# A nanobody against an actinomycete SH3 domain-containing protein

The surface covered by the nanobody had three parts: a loop near the target's C-terminus with both acidic and hydrophobic side chains, a neighbouring patch of β-strand, and an arginine-bearing stretch near the N-terminus. The target was an SH3 domain-containing protein from Actinomycetes, and the sequence used may be just one domain of it. All structures and binding effects described here were inferred by computation, not observed in experiments.

Target sequence: MAGSRVSRKVLRTVGMSLAAVGLAAGANLVTATAGSAAAAISCSGWGHSNKDAGEGYSKGTYALKTGPYAACGNVGGGQTYSGTHLYYHCYVINDYGNSWTYARIDGSSAAGWFSDDNLDDGGALAPC

Starting nanobody (VHH, 112 residues): EVQLVESGGGLVQAGGSLRLSCVASGIDIGDDLLAWYRQPPGNERDWVATILGDRTVYADSVKGRFTVSRDNAKNTLYLQMNSLEPEDTATYYCWDKYYDIWGQGTLVTVSS

Here is the predicted structure of the unmutated complex.
Amino acid sequence: MAGSRVSRKVLRTVGMSLAAVGLAAGANLVTATAGSAAAAISCSGWGHSNKDAGEGYSKGTYALKTGPYAACGNVGGGQTYSGTHLYYHCYVINDYGNSWTYARIDGSSAAGWFSDDNLDDGGALAPC
Amino acid sequence: EVQLVESGGGLVQAGGSLRLSCVASGIDIGDDLLAWYRQPPGNERDWVATILGDRTVYADSVKGRFTVSRDNAKNTLYLQMNSLEPEDTATYYCWDKYYDIWGQGTLVTVSS
């Protein structure tokens, strides 16, 4: 059973808090969000190890990523479809507060980061 | 205020057992991802176990000896620790992932 919670209670944990957007005063404020504290994301250097014997299924057409962000590149051979079976290794919480599982596609050597929101059971439970 | 409070730590001889409790207030922990971590003296904090719904996962060093569980009526997370070893000596913390809150910790000392 997927453990996806409606709000996930994580809206407040996104590193780019919406509060940074809507500012000051005012109404109709056109704030150039100059250099909002968006950290430079890194698509490499995220440690992982096979700590989780869990497994699950992709909810749809997505790709394993080279890092735990949607903006990272796709891992070759890492495309999934609804029902694609994955073996979990571990998870991280990225700089935006979103959790991503490092996983391998069943029957393949393709491994990479996959958003927990796109997994039927919410992803790995062992942190990396 | 939202709080997690651990209790049940203490001094125990090797081979013994302890049951730790983590009582939540200000939130309903029901279906949250909850975890136990421990910090041995002079060392970094290590993950011990996670529970989400009916799913549980354990660090290799504690598999078969520790059991995580929850009692939603008491809003409490438990860690049953059996066959304790001196290497289990640590301050134990509970964590609620969705609120990103930690308890204050409870010290477990395992003597030979």

Residues are numbered sequentially along each chain, not by an antibody scheme.

In the starting model, the binder's CDR2 residues T50, L52, R55 and V57 gathered around the target's L125, while framework residue W47 lay against the target's A126 and P127. In CDR3, W95 and K97 rested on the target's I93, and K97 also hydrogen-bonded to its S99. The binder's D32 and Y98 met the N-terminal arginines. Each trial was made from, and compared with, the best design so far.

## CDR2 and the target's C-terminal loop

Trial 1. T50→I was predicted to make binding much weaker. The binder's T50 had sat against the target's L125 and hydrogen-bonded to its backbone. Isoleucine has a similar branched shape, but carries a larger hydrocarbon group in place of the hydroxyl. The variant could not be placed reliably on the target, so its contacts were unknown. A lost hydrogen bond, crowding, or both may have been responsible, and the starting design was retained.

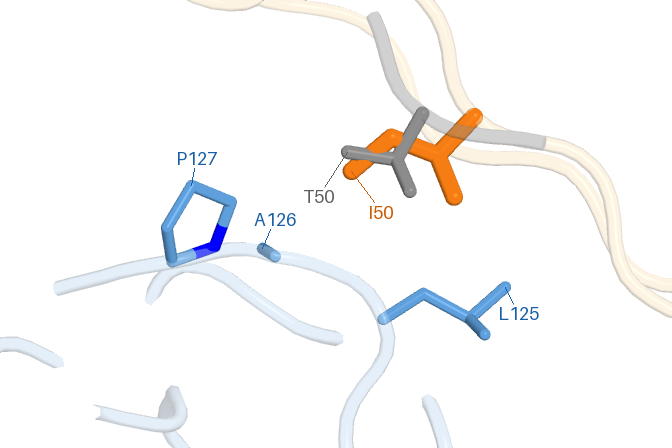
T50→I near the target's L125, A126 and P127, with the old side chain in gray, the new one in orange and target residues in blue. Only one of the repeated predictions is pictured each time, with dashes for its possible hydrogen bonds; the text counts only contacts that most of the models share.

Trial 2. Adding L33→M and R55→Q to the binder was expected to weaken binding. L33, in CDR1, had only grazed the target's L125. R55 had done much more: it formed a salt bridge with the target's D121, hydrogen-bonded to the backbone of D121 and G123, and lay against D121 and L125. Glutamine is shorter and neutral, so it could not have kept the salt bridge. However, the model gave no dependable binding position, and the loss could not be assigned to either mutation alone. Neither was kept.

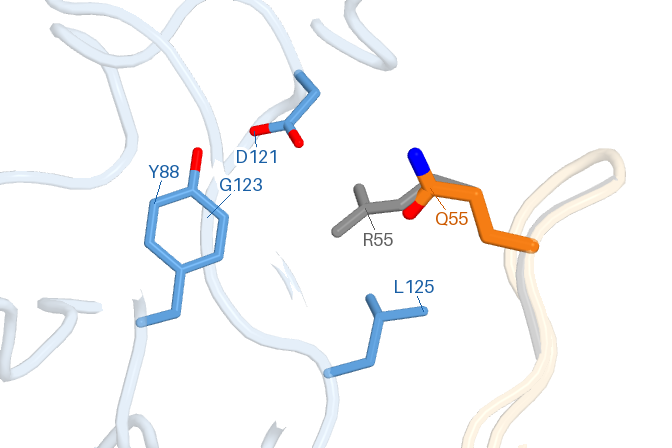
R55→Q, with the variant laid onto the earlier design's pose, near the target's Y88, D121, G123 and L125.

Trial 3. For R55→D, the computed change in binding was a large decrease. No trustworthy arrangement of the complex emerged. Aspartate would have put a negative charge near the target's acidic D121, and its side chain cannot donate the hydrogen bonds that arginine offers to a backbone. Charge reversal and shorter reach were both plausible causes, and R55 stayed.

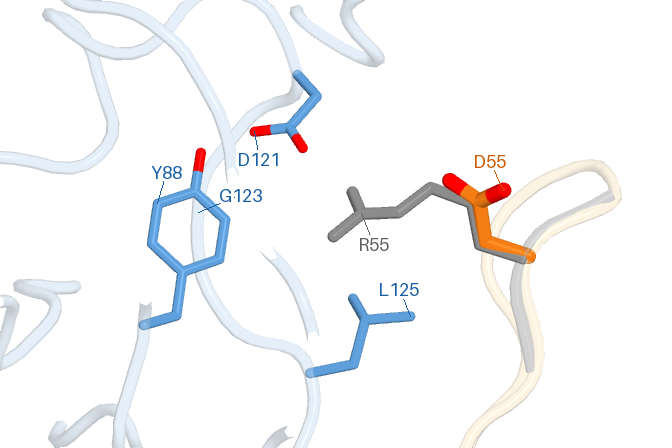
R55→D, with the variant laid onto the earlier design's pose, beside the target's Y88, D121, G123 and L125.

## CDR1, CDR3 and the rim of the interface

Trial 4. Under D31→Y, the modelled interface became neither stronger nor weaker. The binder's D31, in CDR1, had only brushed the target's R5, and the tyrosine found no lasting partner. Elsewhere, the binder's L33 settled against the target's L125, while its R55 lost some close contact with the target's D121. Position 31 seemed to lie too far out for a large aromatic ring to help, and the mutation was not adopted.

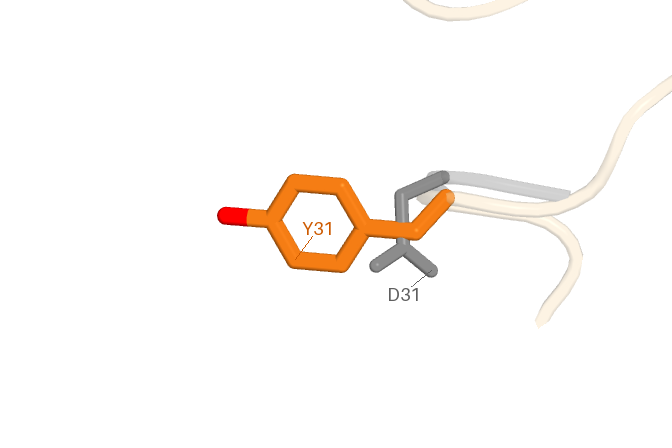
D31→Y, with the old binder laid onto the new pose and no target residue close enough to be drawn.

Trial 5. The predicted verdict on L33→G was that binding worsened. Although the leucine had made only glancing contact with the target's L125, removing its side chain left the binder without a reliable placement. Glycine may have opened a gap beside L125 or made CDR1 too flexible. A residue with little direct contact could evidently still matter, and the leucine stayed.

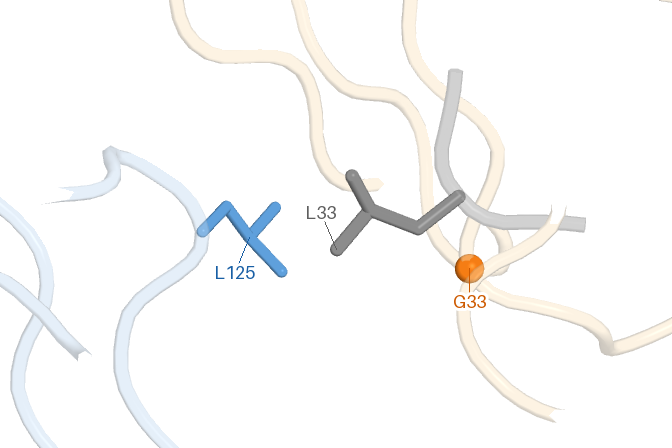
L33→G beside the target's L125.

Trial 6. D28→E made no appreciable difference to predicted binding. Neither side chain at this CDR1 position held a consistent contact with the target, although the binder sat somewhat differently afterwards. The mutation kept the negative charge and added one methylene, a small change at a position away from the contact surface. It was not carried forward.

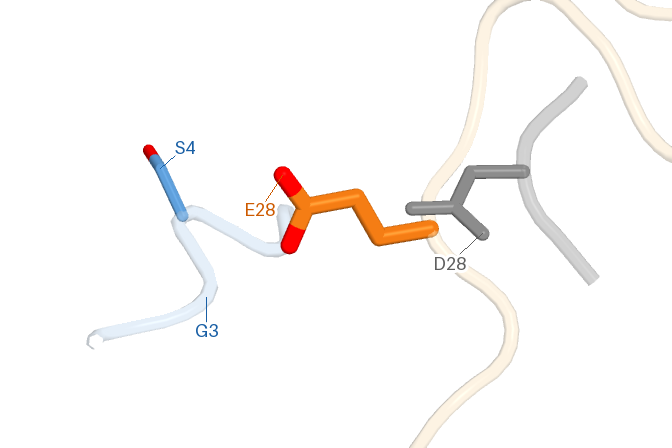
D28→E, shown with the target's G3 and S4.

Trial 7. Adding D32→G to the binder was expected to leave binding about the same. The CDR1 aspartate had formed a salt bridge with the target's R5, and glycine offered nothing in its place. The binder moved, and its Y98 also came away from R5. That these losses cost so little suggested that R5 was a weak anchor, as is common for charges exposed to water at the rim of an interface. The starting design remained the best so far.

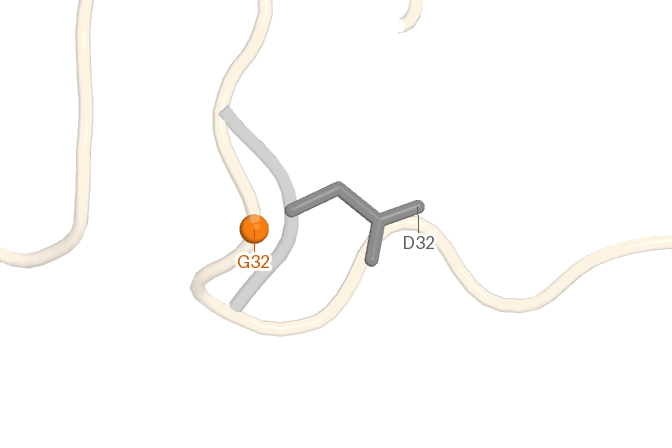
D32→G, with the old binder laid onto the new pose and no target residue near enough to show.

Trial 8. For Y98→L, the computed change in binding was negligible. The CDR3 tyrosine had lain against the target's R5 and R8 and hydrogen-bonded to R8. Leucine, with neither a ring nor a hydroxyl, only skimmed R8, and the binder adjusted its position. This was a further sign that the N-terminal arginines contributed little. The mutation was not kept.

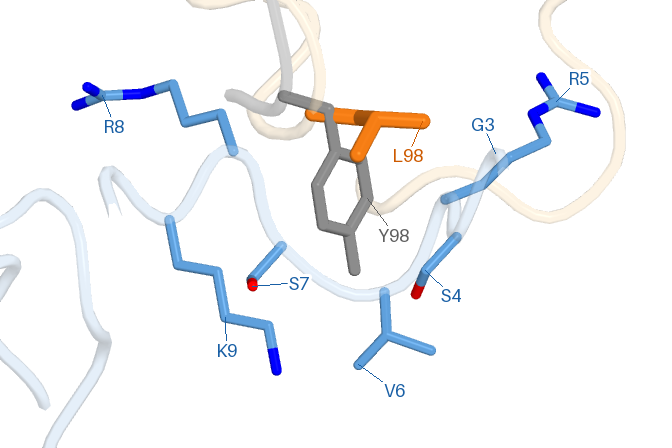
Y98→L alongside the target's N-terminal stretch from G3 to K9, including R5 and R8.

## CDR2 and its CDR1 neighbours

Trial 9. Under R55→K, the interface was predicted to become weaker. Lysine preserved the positive charge, yet the variant could not be positioned with confidence. Arginine ends in a broad, flat guanidinium group that can donate hydrogen bonds in several directions, whereas lysine ends in a compact amine. Holding the target's D121 side chain together with the backbone of D121 and G123 probably required arginine's geometry as well as its charge. R55 was retained.

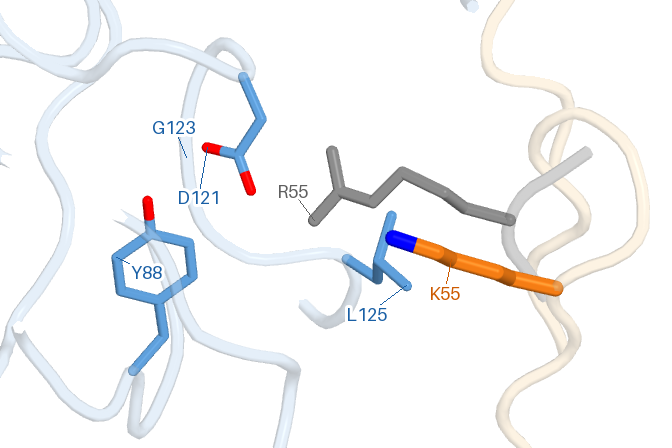
R55→K near the target's Y88, D121, G123 and L125.

Trial 10. The modelled verdict on D31→N together with T50→D was that binding worsened greatly. No dependable complex was obtained. Aspartate at position 50 would have replaced the hydroxyl that probably bonded to the target's L125 backbone, and put a charge beside that leucine's hydrophobic side chain. Position 31 had merely brushed the target's R5 and had tolerated tyrosine, so T50→D was the likelier cause, though the pair did not isolate it. Both were discarded.

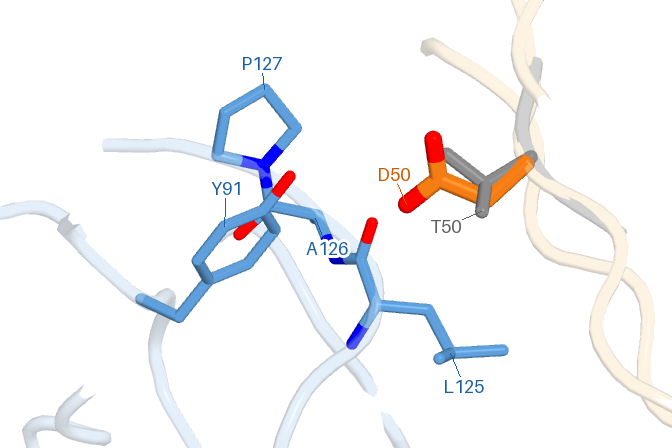
T50→D, with the variant laid onto the earlier design's pose, near the target's Y91, L125, A126 and P127.

Trial 11. D32→E combined with R55→Y made predicted binding much weaker. The variant had no reliable position on the target. Glutamate kept the charge that had paired with the target's R5, while tyrosine removed the charge that had paired with its D121 and introduced a rigid ring. The earlier trials at these positions pointed to R55→Y as the more probable cause, but the two effects were not separated. Neither mutation went forward.

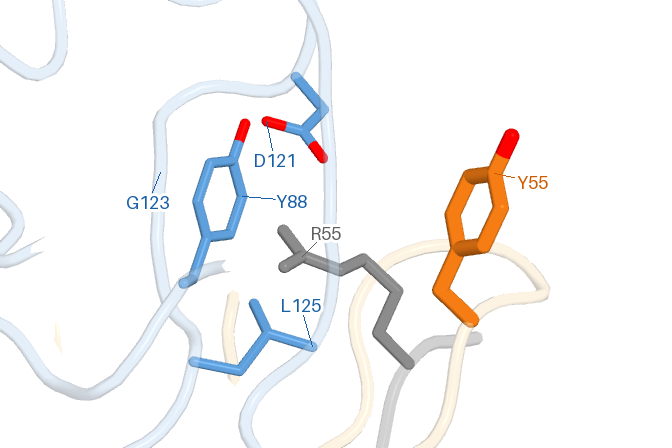
R55→Y beside the target's Y88, D121, G123 and L125.

Trial 12. Adding D32→L to the binder was expected to make binding tighter. The salt bridge with the target's R5 disappeared, and the leucine made no persistent contact of its own. As the binder repositioned, its Y98 left R5 and its V57 gained contact with the target's A126. Glycine had also removed the salt bridge, with no benefit, so losing the charge was not a sufficient explanation. Leucine may have influenced the shape of CDR1, but the contacts did not establish why it helped. This variant became the best design so far.

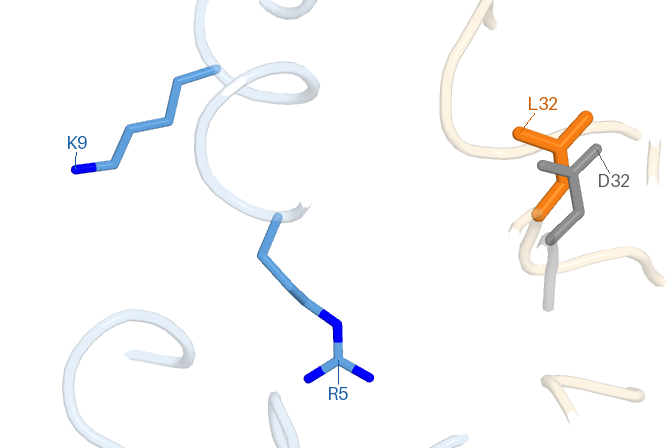
D32→L, shown with the target's R5 and K9.

Trial 13. For D31→L and L52→M, made on the design carrying L32, the computed change in binding was close to none. Position 31 stayed clear of the target before and after. In CDR2, methionine lay against the target's L125 as leucine had, with some movement of the binder. A flexible hydrophobic side chain of similar size seemed able to do the same job, at least in this pairing. Neither mutation was adopted.

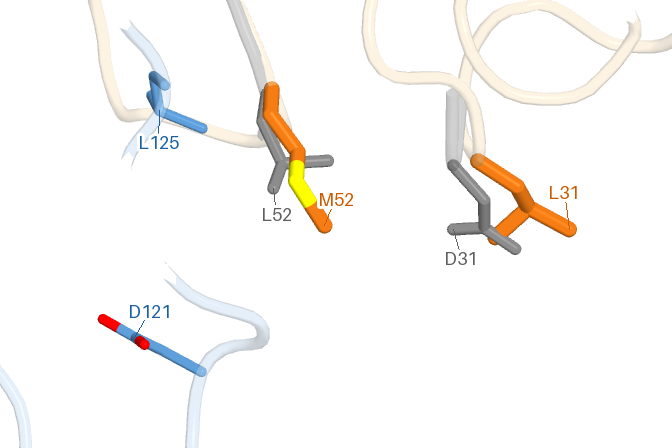
L52→M and D31→L, with the old binder laid onto the new pose, shown with the target's D121 and L125.

Trial 14. Under L52→I, the modelled interface became much weaker. Leucine had rested against the target's L125, but with its isomer the binder could not be placed reliably. Isoleucine branches at the β-carbon, next to the backbone, whereas leucine and methionine do not. That bulk may have distorted CDR2 or spoiled its fit against L125, which would mean shape mattered here as well as hydrophobicity. L52 was retained.

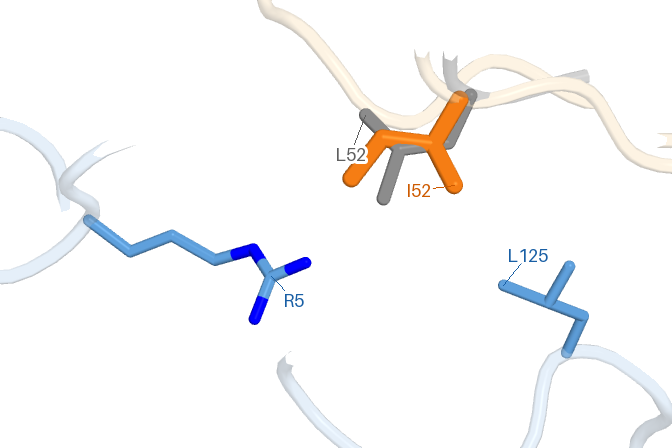
L52→I near the target's R5 and L125.

## Around the target's L125, and the edge of CDR3

Trial 15. The predicted verdict on L33→F was that binding improved greatly. In the design carrying L32, the binder's L33 already lay against the target's L125. Phenylalanine kept that contact and also reached the target's Y91, as the binder settled into a new position. The larger ring probably filled the space between the C-terminal loop and the strand, burying more hydrophobic surface. This reading also fitted the loss seen with glycine. The design with L32 and F33 became the best so far.

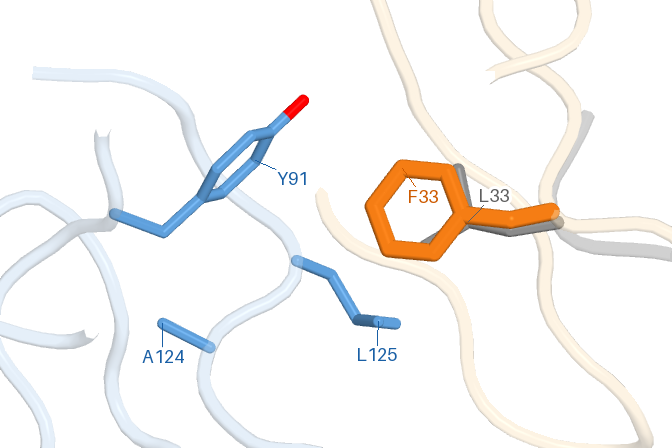
L33→F among the target's Y91, A124 and L125.

Trial 16. V57→A together with D100→N was predicted to make binding stronger. In CDR2, the smaller alanine still touched the target's L125, as valine had. In CDR3, D100 had grazed the target's R12, and the neutral asparagine had no regular partner. The binder moved as well. Less bulk at position 57 may have eased the fit, but the contacts did not explain the gain, and neither mutation could be credited alone. Both joined L32 and F33 in the best design so far.

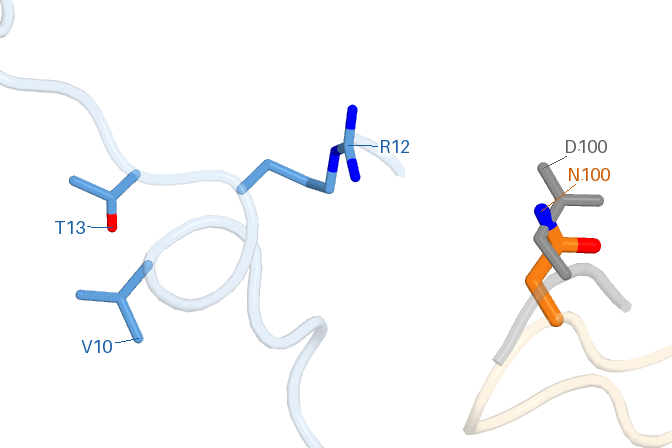
D100→N, shown with the target's V10, R12 and T13.

Trial 17. Adding R55→H to the binder was expected to make binding much weaker. The salt bridge with the target's D121 and the hydrogen bonds to the backbone of D121 and G123 were all lost, leaving histidine in faint contact with L125. The binder shifted, so that its W95 met the target's Y91 while its K97 left the target's I93. Histidine is shorter than arginine and mostly uncharged at neutral pH, and it apparently could not hold the loop. The mutation was rejected.

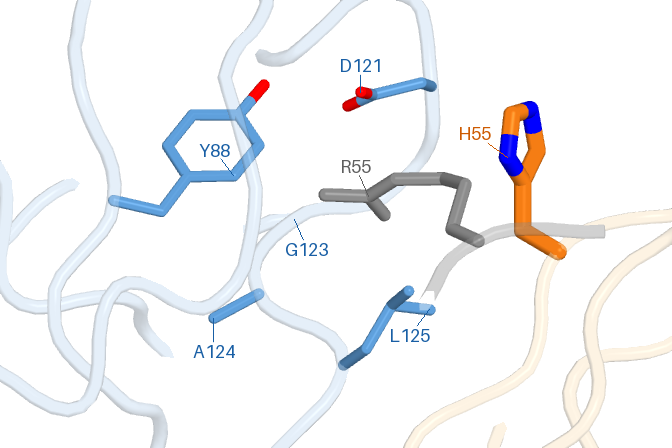
R55→H near the target's Y88, D121, G123, A124 and L125.

## The assembled interface

The best design overall came from trial 16 and carried D32→L, L33→F, V57→A and D100→N. It was predicted to bind far better than the starting nanobody, and its interface was modelled with confidence.

Final nanobody: EVQLVESGGGLVQAGGSLRLSCVASGIDIGDLFLAWYRQPPGNERDWVATILGDRTAYADSVKGRFTVSRDNAKNTLYLQMNSLEPEDTATYYCWDKYYNIWGQGTLVTVSS

The binder's F33, T50, L52, R55 and A57 surrounded the target's L125, with F33 also touching Y91. T50 and R55 kept their polar contacts, W47 still covered the target's A126 and P127, and W95 rested on its I93. The binder's K97 lay against the target's Y91, I93 and S99, hydrogen-bonded to S99 and formed a salt bridge with D116.

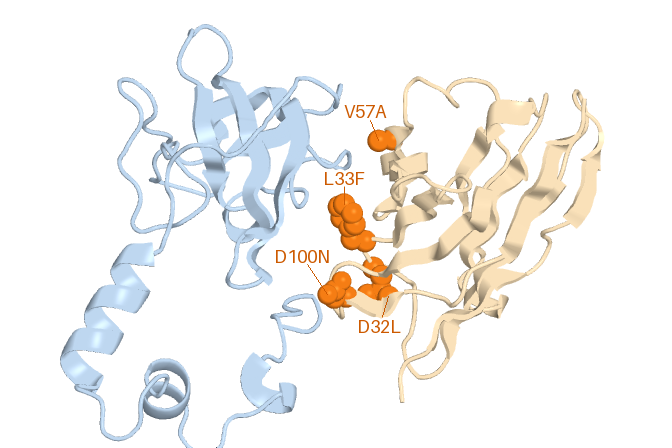
The whole final complex, with the target in pale blue, the binder in pale orange and the side chains that differ from the start as orange spheres.

## What this target wants from a binder

The predictions favored a binder that enclosed the target's L125 in well-fitted side chains while hydrogen-bonding to the backbone of the same loop. At binder position 55 they favored arginine, which engaged the target's D121 and G123; every variant without it fared worse, even with lysine. At position 50 they favored the small, hydroxyl-bearing threonine over isoleucine and probably aspartate. Position 52 suited leucine, and apparently methionine, but not β-branched isoleucine. Position 33 did best with phenylalanine spanning the target's L125 and Y91, and glycine there was a change to avoid.

The predictions also favored leucine at position 32, and A57 with N100 as a pair, for reasons that remained unclear. The binder's W47, W95 and K97 formed part of the modelled interface but were never mutated, so their requirements were untested. Positions 28, 31 and 98 tolerated the changes tried, and contacts with the target's R5 and R8 appeared dispensable. The predictions favored protecting the CDR2 contacts and filling the space beside the target's L125 and Y91 over pursuing those rim charges.